# Designing a minibinder for a DUF2584 family protein from Bacillota

Target sequence: MGMIIEFNWFMVVANENKILEEQENLFYTIKSEKRIYPIGFQIPLIVKEQGCIGMIKVLKTVINEKETRIYFNKTESFDMKSAVATHYYERYLDFKKREKEINP

Starting binder, 88 residues: DDDDDEVFRFVARLIYNLQIYMLSDGDDDARRRAIARAIIDFARESGSEANVIETDNGNIIVKFVLGGYVIIFYITPLKIRIYISPLQ

Computed backbone of the complex, before any changes:
Amino acid sequence: MGMIIEFNWFMVVANENKILEEQENLFYTIKSEKRIYPIGFQIPLIVKEQGCIGMIKVLKTVINEKETRIYFNKTESFDMKSAVATHYYERYLDFKKREKEINP
Amino acid sequence: DDDDDEVFRFVARLIYNLQIYMLSDGDDDARRRAIARAIIDFARESGSEANVIETDNGNIIVKFVLGGYVIIFYITPLKIRIYISPLQ
């Protein structure tokens, strides 16, 4: 049986309800499959079809056979209409488009 | 099962060593080529020759066999997706 691992440097969630707070200033989200994120680096937090809402720093991941729980801090908050938020969201969309062009 | 875990941990460790390339500013195509080169070199040092495919838009697929597994790295501007399956 095969296995898939995905290394991402954008944190993408379907909606903000997927971001849960376990303790003050300690957030997590759950992703299917085995997923790896940069540890100790700031990465953009993207809400699908809406925009970039800020930057996060991933603290640790808990990986099992079916899913990954990713713990993080929110390090910056953006207005989704701001220039910086728009920059990260447009970069994400451009990268996503290029991935789709080669992937069936 | 123990071999499966060992291969997966080894691949994950390789990817973590490459994370600095994915976060660096600079030419996106050059970054992806550097990552692909590092994976190719890793395969060769482990006794395997990698097959490499570059697409028109600059995405890169690197495939090799290691420890009874076929390992495929699918390198895009957005992510690296790794498929690991038994050779048989």

The site comprised the target's N-terminal strand (M3 to F7), loops bearing W9, F10, P38 and F41, and a helix carrying R91, F95, R98 and E99. The binder's fourth strand paired with that target strand, flanked by its helices and loops.

Nothing was measured: the structures were predicted, and every statement about binding was inferred from them. Each candidate was built on, and compared with, the best design so far, called the baseline. Residues belong to the binder unless assigned to the target.

## The fourth strand and nearby positions

The first candidate combined L23R, L78A and K79E. L23 had packed on target F41, L78 had nestled among target F10, Y92, F95, K96 and E99, and K79 had formed salt bridges with target E6 and E99. Predicted affinity fell sharply, and no reliable bound arrangement emerged. Placing an acid beside two glutamates while losing hydrophobic packing may explain this.

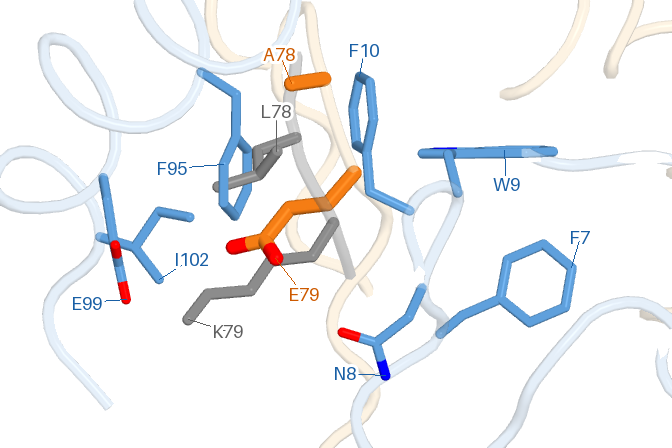
L78A and K79E near target F10, F95 and E99, with old side chains gray, new ones orange and target residues blue. Here and below, any dashes link polar atoms that lie close in one sampled model; only those that persist from model to model count as bonds in the text.

T55R replaced a residue in the first strand that had no consistent target partner. Predicted affinity held level. The arginine found no lasting partner either.

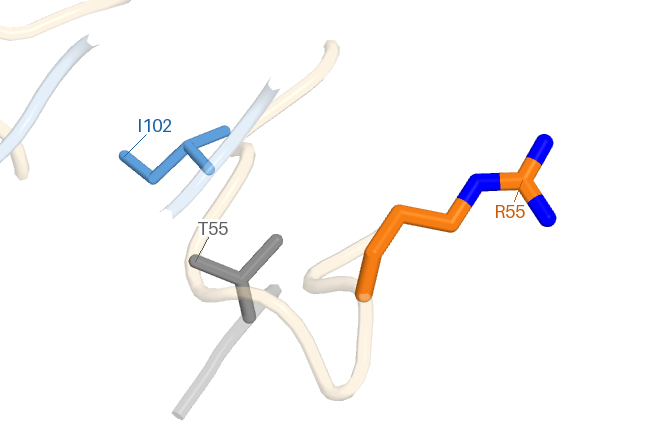
T55R with target I102.

K79H changed only the lysine between target E6 and E99. It was computed to be neutral. Histidine packed on target E6 and N8 without either salt bridge, suggesting that a positive charge was optional here.

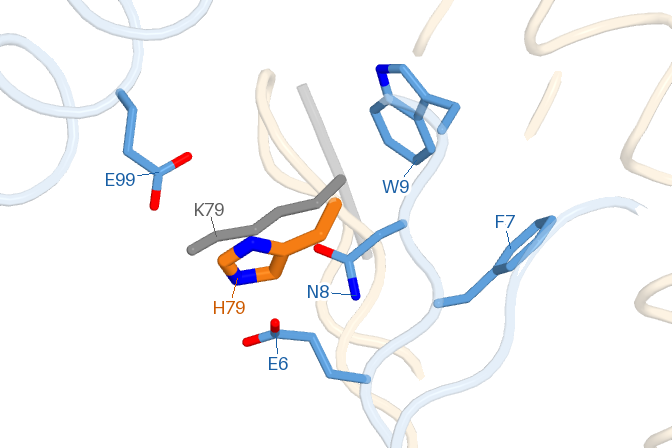
K79H with target E6, N8 and E99.

Y83S removed a ring that had rested on target I4. Predicted binding was essentially unchanged. Serine only grazed target M3 and I4, so the ring had probably contributed little.

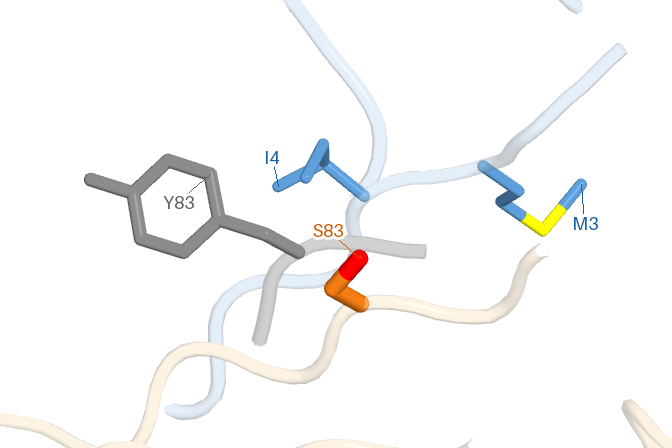
Y83S with target M3 and I4.

## The binder's helices

Q19R, I20L and R31M came together. Q19 had packed on target P38 and F41, I20 had also met target F41, and R31 had sat near the like charge of target R91. The set was predicted to weaken binding. R19 lost target P38 and L20 hardly reached target F41, losses that perhaps outweighed any relief from repulsion.

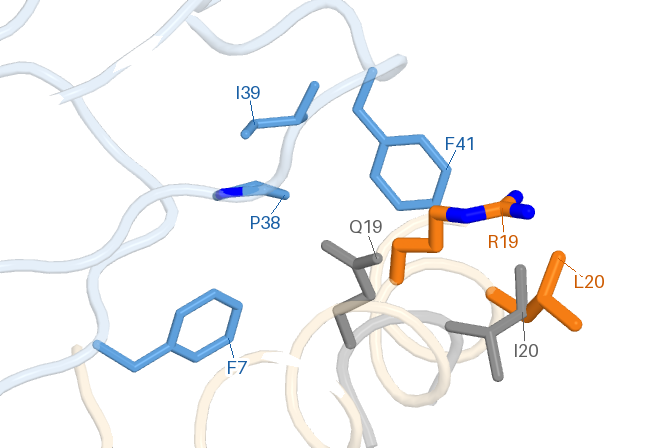
Q19R and I20L with target P38 and F41.

The next candidate carried I15Y, R31K and I82R. I15 had packed on target F7, R31 lay near target R91, and I82 had shared a backbone hydrogen bond with target I5. The combination was computed to be strongly unfavorable, with no dependable docked structure. A bulky ring at 15 or a charge in the pairing strand could have disrupted the fit.

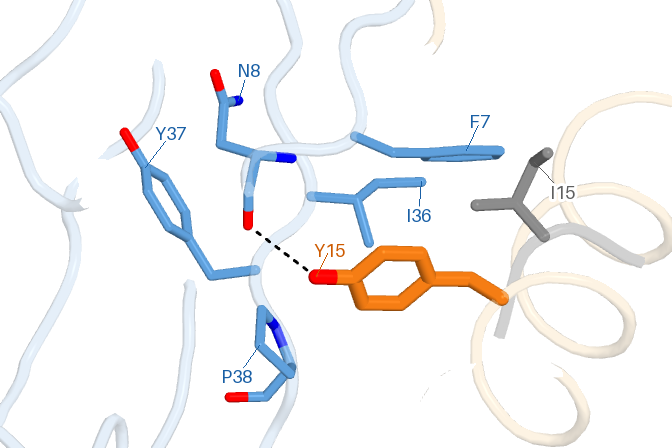
I15Y with target F7, I36 and P38.

R32L replaced an arginine in the second helix that lay close to target R98. Predicted affinity rose. Leucine only brushed that residue, so the benefit probably came from removing repulsion between positive charges. The backbone of N57 also gained a hydrogen bond to target R98, while F8 and V11 added packing on target K34 and I5, respectively. This became the baseline.

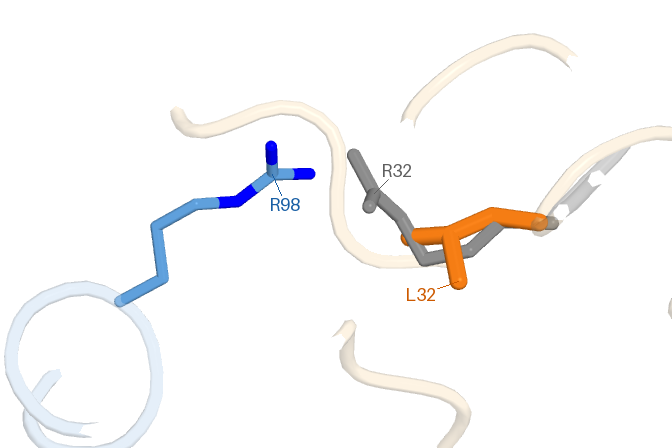
R32L with target R98.

Y16I, Q19R and Y83F followed. Y16 had skimmed target I39, Q19 had packed on target P38 and F41 and hydrogen-bonded to the backbone of target I39, and Y83 had rested on target I4. Together they were computed to be unfavorable. F83 kept its contact and I16 had none, while R19 retained only target F41. Two setbacks now shared Q19R, making it a suspect, although it was never tested alone.

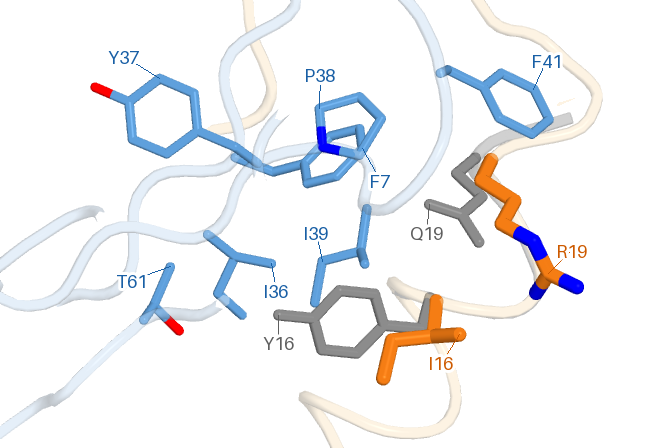
Q19R and Y16I with target P38, I39 and F41.

## The loops and the strand edge

M22V shortened a loop residue that had packed on target F7 and W9. Predicted affinity stayed about the same. Valine met target W9, P38 and F41, and L23 gained packing while F8 and V11 lost some, an apparently even trade.

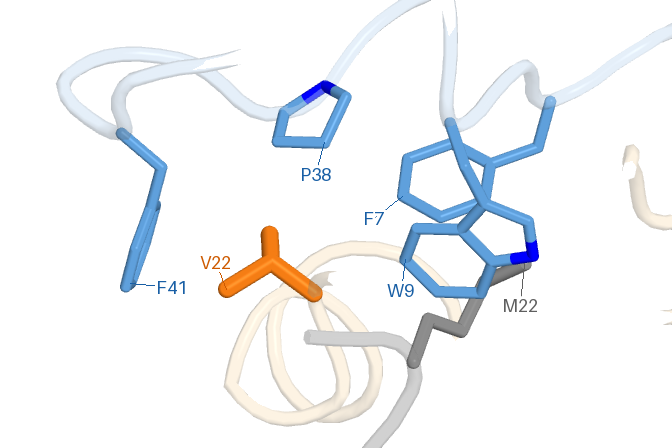
M22V with target F7, W9, P38 and F41.

D25G, Y74V and L78S were tried together. D25 had no regular partner, Y74 had packed on target I102, and L78 had lain against target F10, Y92, F95 and K96. The result was computed to be neutral. V74 drew back from target I102. S78 kept target F10 and F95 and hydrogen-bonded to target E99, possibly compensating for its smaller surface.

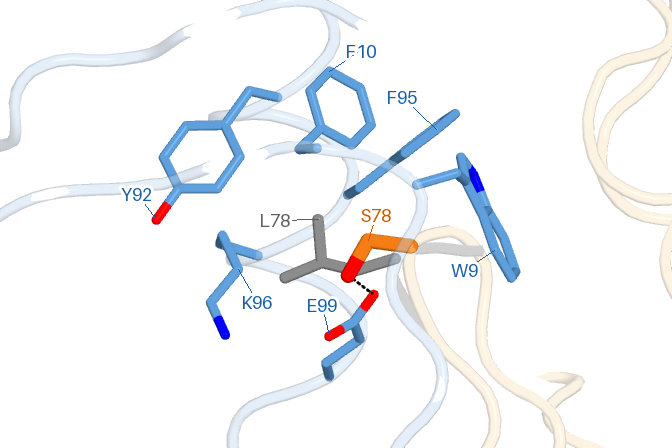
L78S with target F10, F95 and E99.

Q19E and G58P altered the glutamine beside target P38, I39 and F41 and a glycine whose backbone had hydrogen-bonded to target R98. Predicted affinity fell. E19 preserved the glutamine's contacts, but P58 lost its hydrogen bond, and both D29 and N57 lost their links to target R98. Proline's restricted backbone may have unsettled that network.

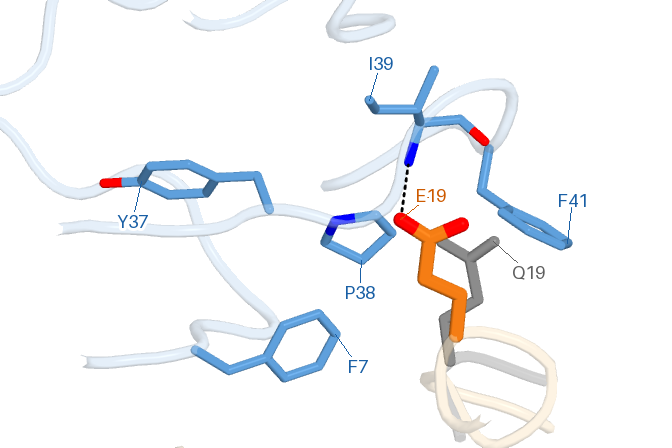
Q19E with target P38, I39 and F41.

M22V returned alongside Y83H and I84V. M22 had packed on target F7 and W9, Y83 on target I4, and I84 on target M3, with which it also paired through the backbone. The trio was predicted to strengthen binding and became the baseline. These contacts persisted except for the packing at 84, so they did not explain the gain. M22V alone had been neutral, pointing to the strand changes or the combination.

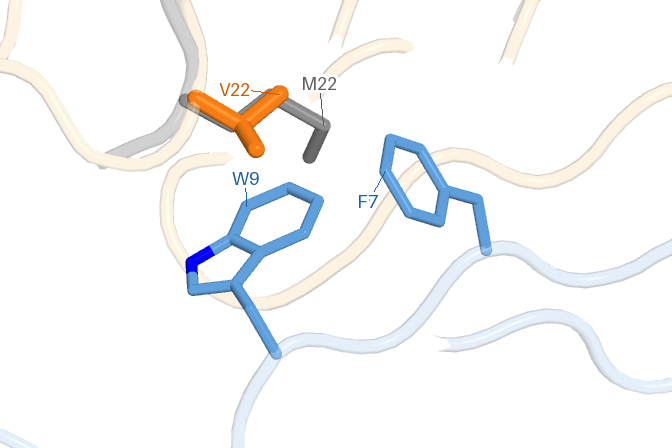
M22V with target F7 and W9.

N57L changed a loop residue whose backbone had hydrogen-bonded to target R98. Predicted affinity showed no clear shift. Leucine kept that bond, added one to target E101 and packed on both residues. Contacts around V22 and L23 were reshuffled, perhaps offsetting those additions.

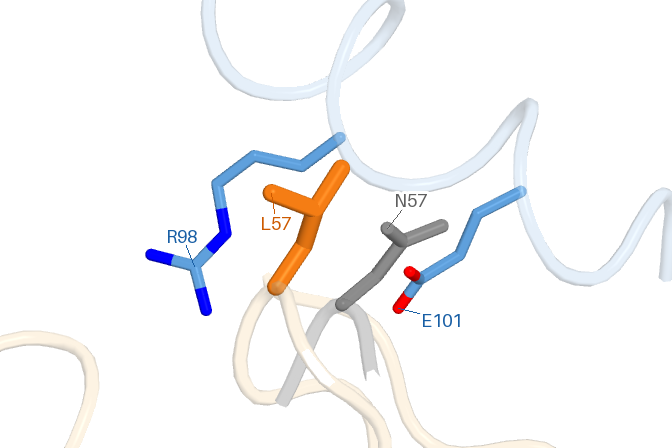
N57L with target R98 and E101.

## The first helix, the sheet and the loop between the helices

F8Y, G58E and I80L formed the next candidate. F8 had sat among target M3, I5, K34, I36 and I63, G58 had hydrogen-bonded to target R98, and I80 had paired with target F7 and packed on target F7 and W9. Predicted affinity dropped steeply. Y8 lost target K34, E58 lost the hydrogen bond, and L80 lost target W9. A hydroxyl in a largely nonpolar pocket may have been costly, but any of the three could have contributed.

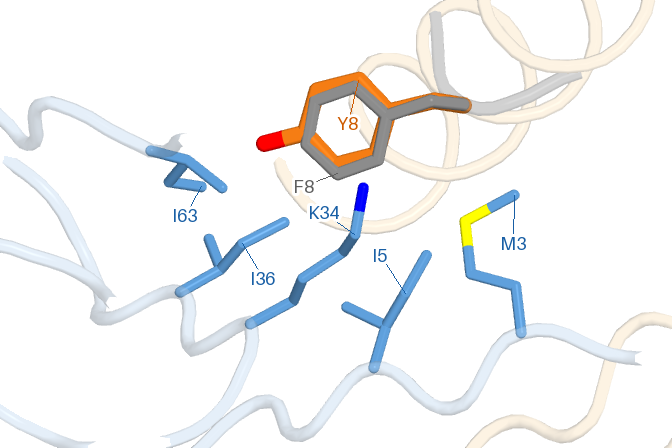
F8Y with target M3, I5, K34, I36 and I63.

D27M and Y74V changed a loop aspartate without a stable partner and the tyrosine on target I102. The pair was computed to be favorable and was carried forward. M27 packed on target W9 and F95, while V74 scarcely reached target I102. Nearby, S24 gained a hydrogen bond to the backbone of target W9 and packing on target F10 and P44, as L23 left target P38 and F41. Methionine covering two aromatic rings was the likelier cause, though it was not isolated.

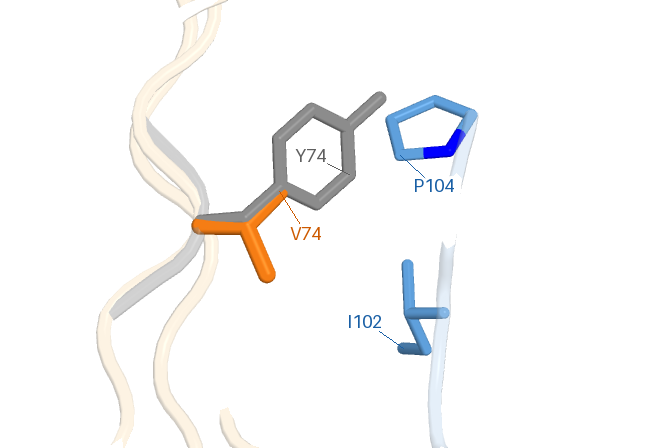
Y74V with target I102 and P104.

F8L replaced the ring held by target M3, I5, K34, I36 and I63. It was predicted to weaken binding. Leucine made only glancing contact with target M3, suggesting that it was too small to fill the pocket.

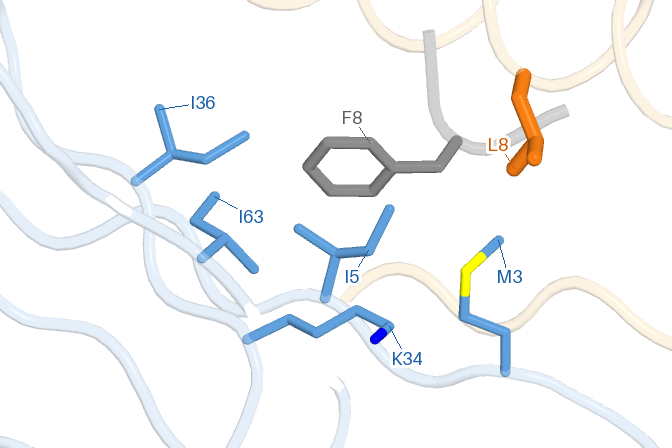
F8L with target M3, I5, K34, I36 and I63.

G26E, I61K and I71V changed three residues with no persistent target contacts. Predicted affinity declined. E26 just grazed target F95, and the other two remained unengaged. S24 lost its contacts with target W9, F10 and P44, although L23 and D25 gained others. Replacing the glycine may have reshaped the loop, or the strand changes may have disturbed the binder's own packing.

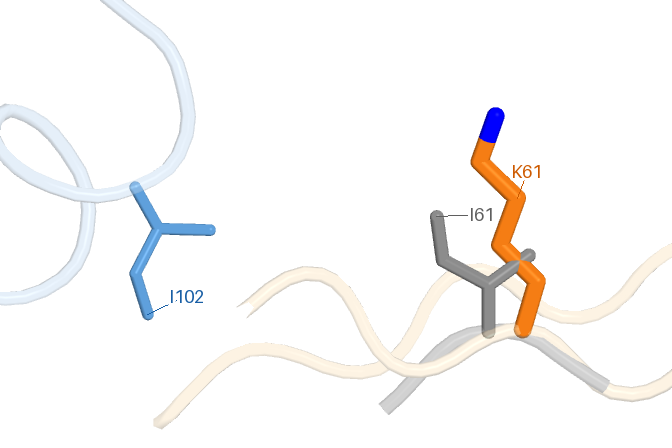
I61K with target I102.

## What the target wants

The best design carried M22V, D27M, R32L, Y74V, Y83H and I84V. It was predicted to bind far more strongly than the start, through a confidently modelled interface.

Final sequence: DDDDDEVFRFVARLIYNLQIYVLSDGMDDARLRAIARAIIDFARESGSEANVIETDNGNIIVKFVLGGYVIIFVITPLKIRIHVSPLQ

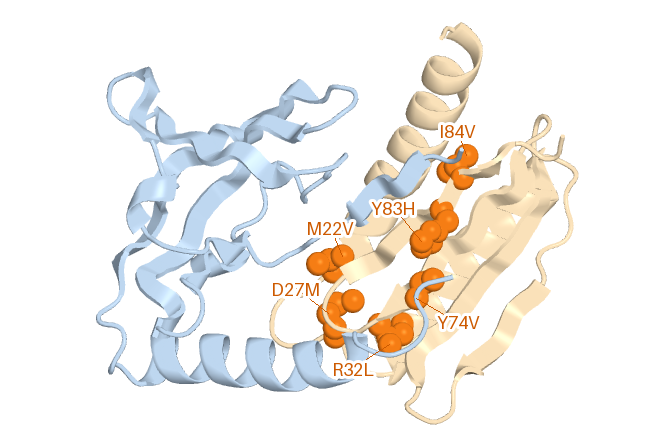
The final complex, with the target pale blue, the binder pale orange and side chains that differ from the start as orange spheres.

The predictions favor a binder that pairs with the target's N-terminal strand through positions 80, 82 and 84, with branched nonpolar side chains there. They favor phenylalanine at 8 to fill the pocket around target I5 and I36. Less directly, they support isoleucine at 15 against target F7, glutamine at 19 beside target P38 and F41, and a nonpolar residue at 27 against target W9 and F95.

Around target R98, they favor an uncharged residue at 32, with the D29 salt bridge and the backbone hydrogen bonds of N57 and G58 preserved. Positions 78, 79 and 83 tolerated small or polar replacements despite their contacts.

The clearest things to avoid are a positive charge at 32 and a smaller side chain at 8. Tyrosine at 8 or 15, arginine at 19, 23 or 82, glutamate at 79 and replacements for G58 also deserve caution, though each was computed to be unfavorable only alongside other changes.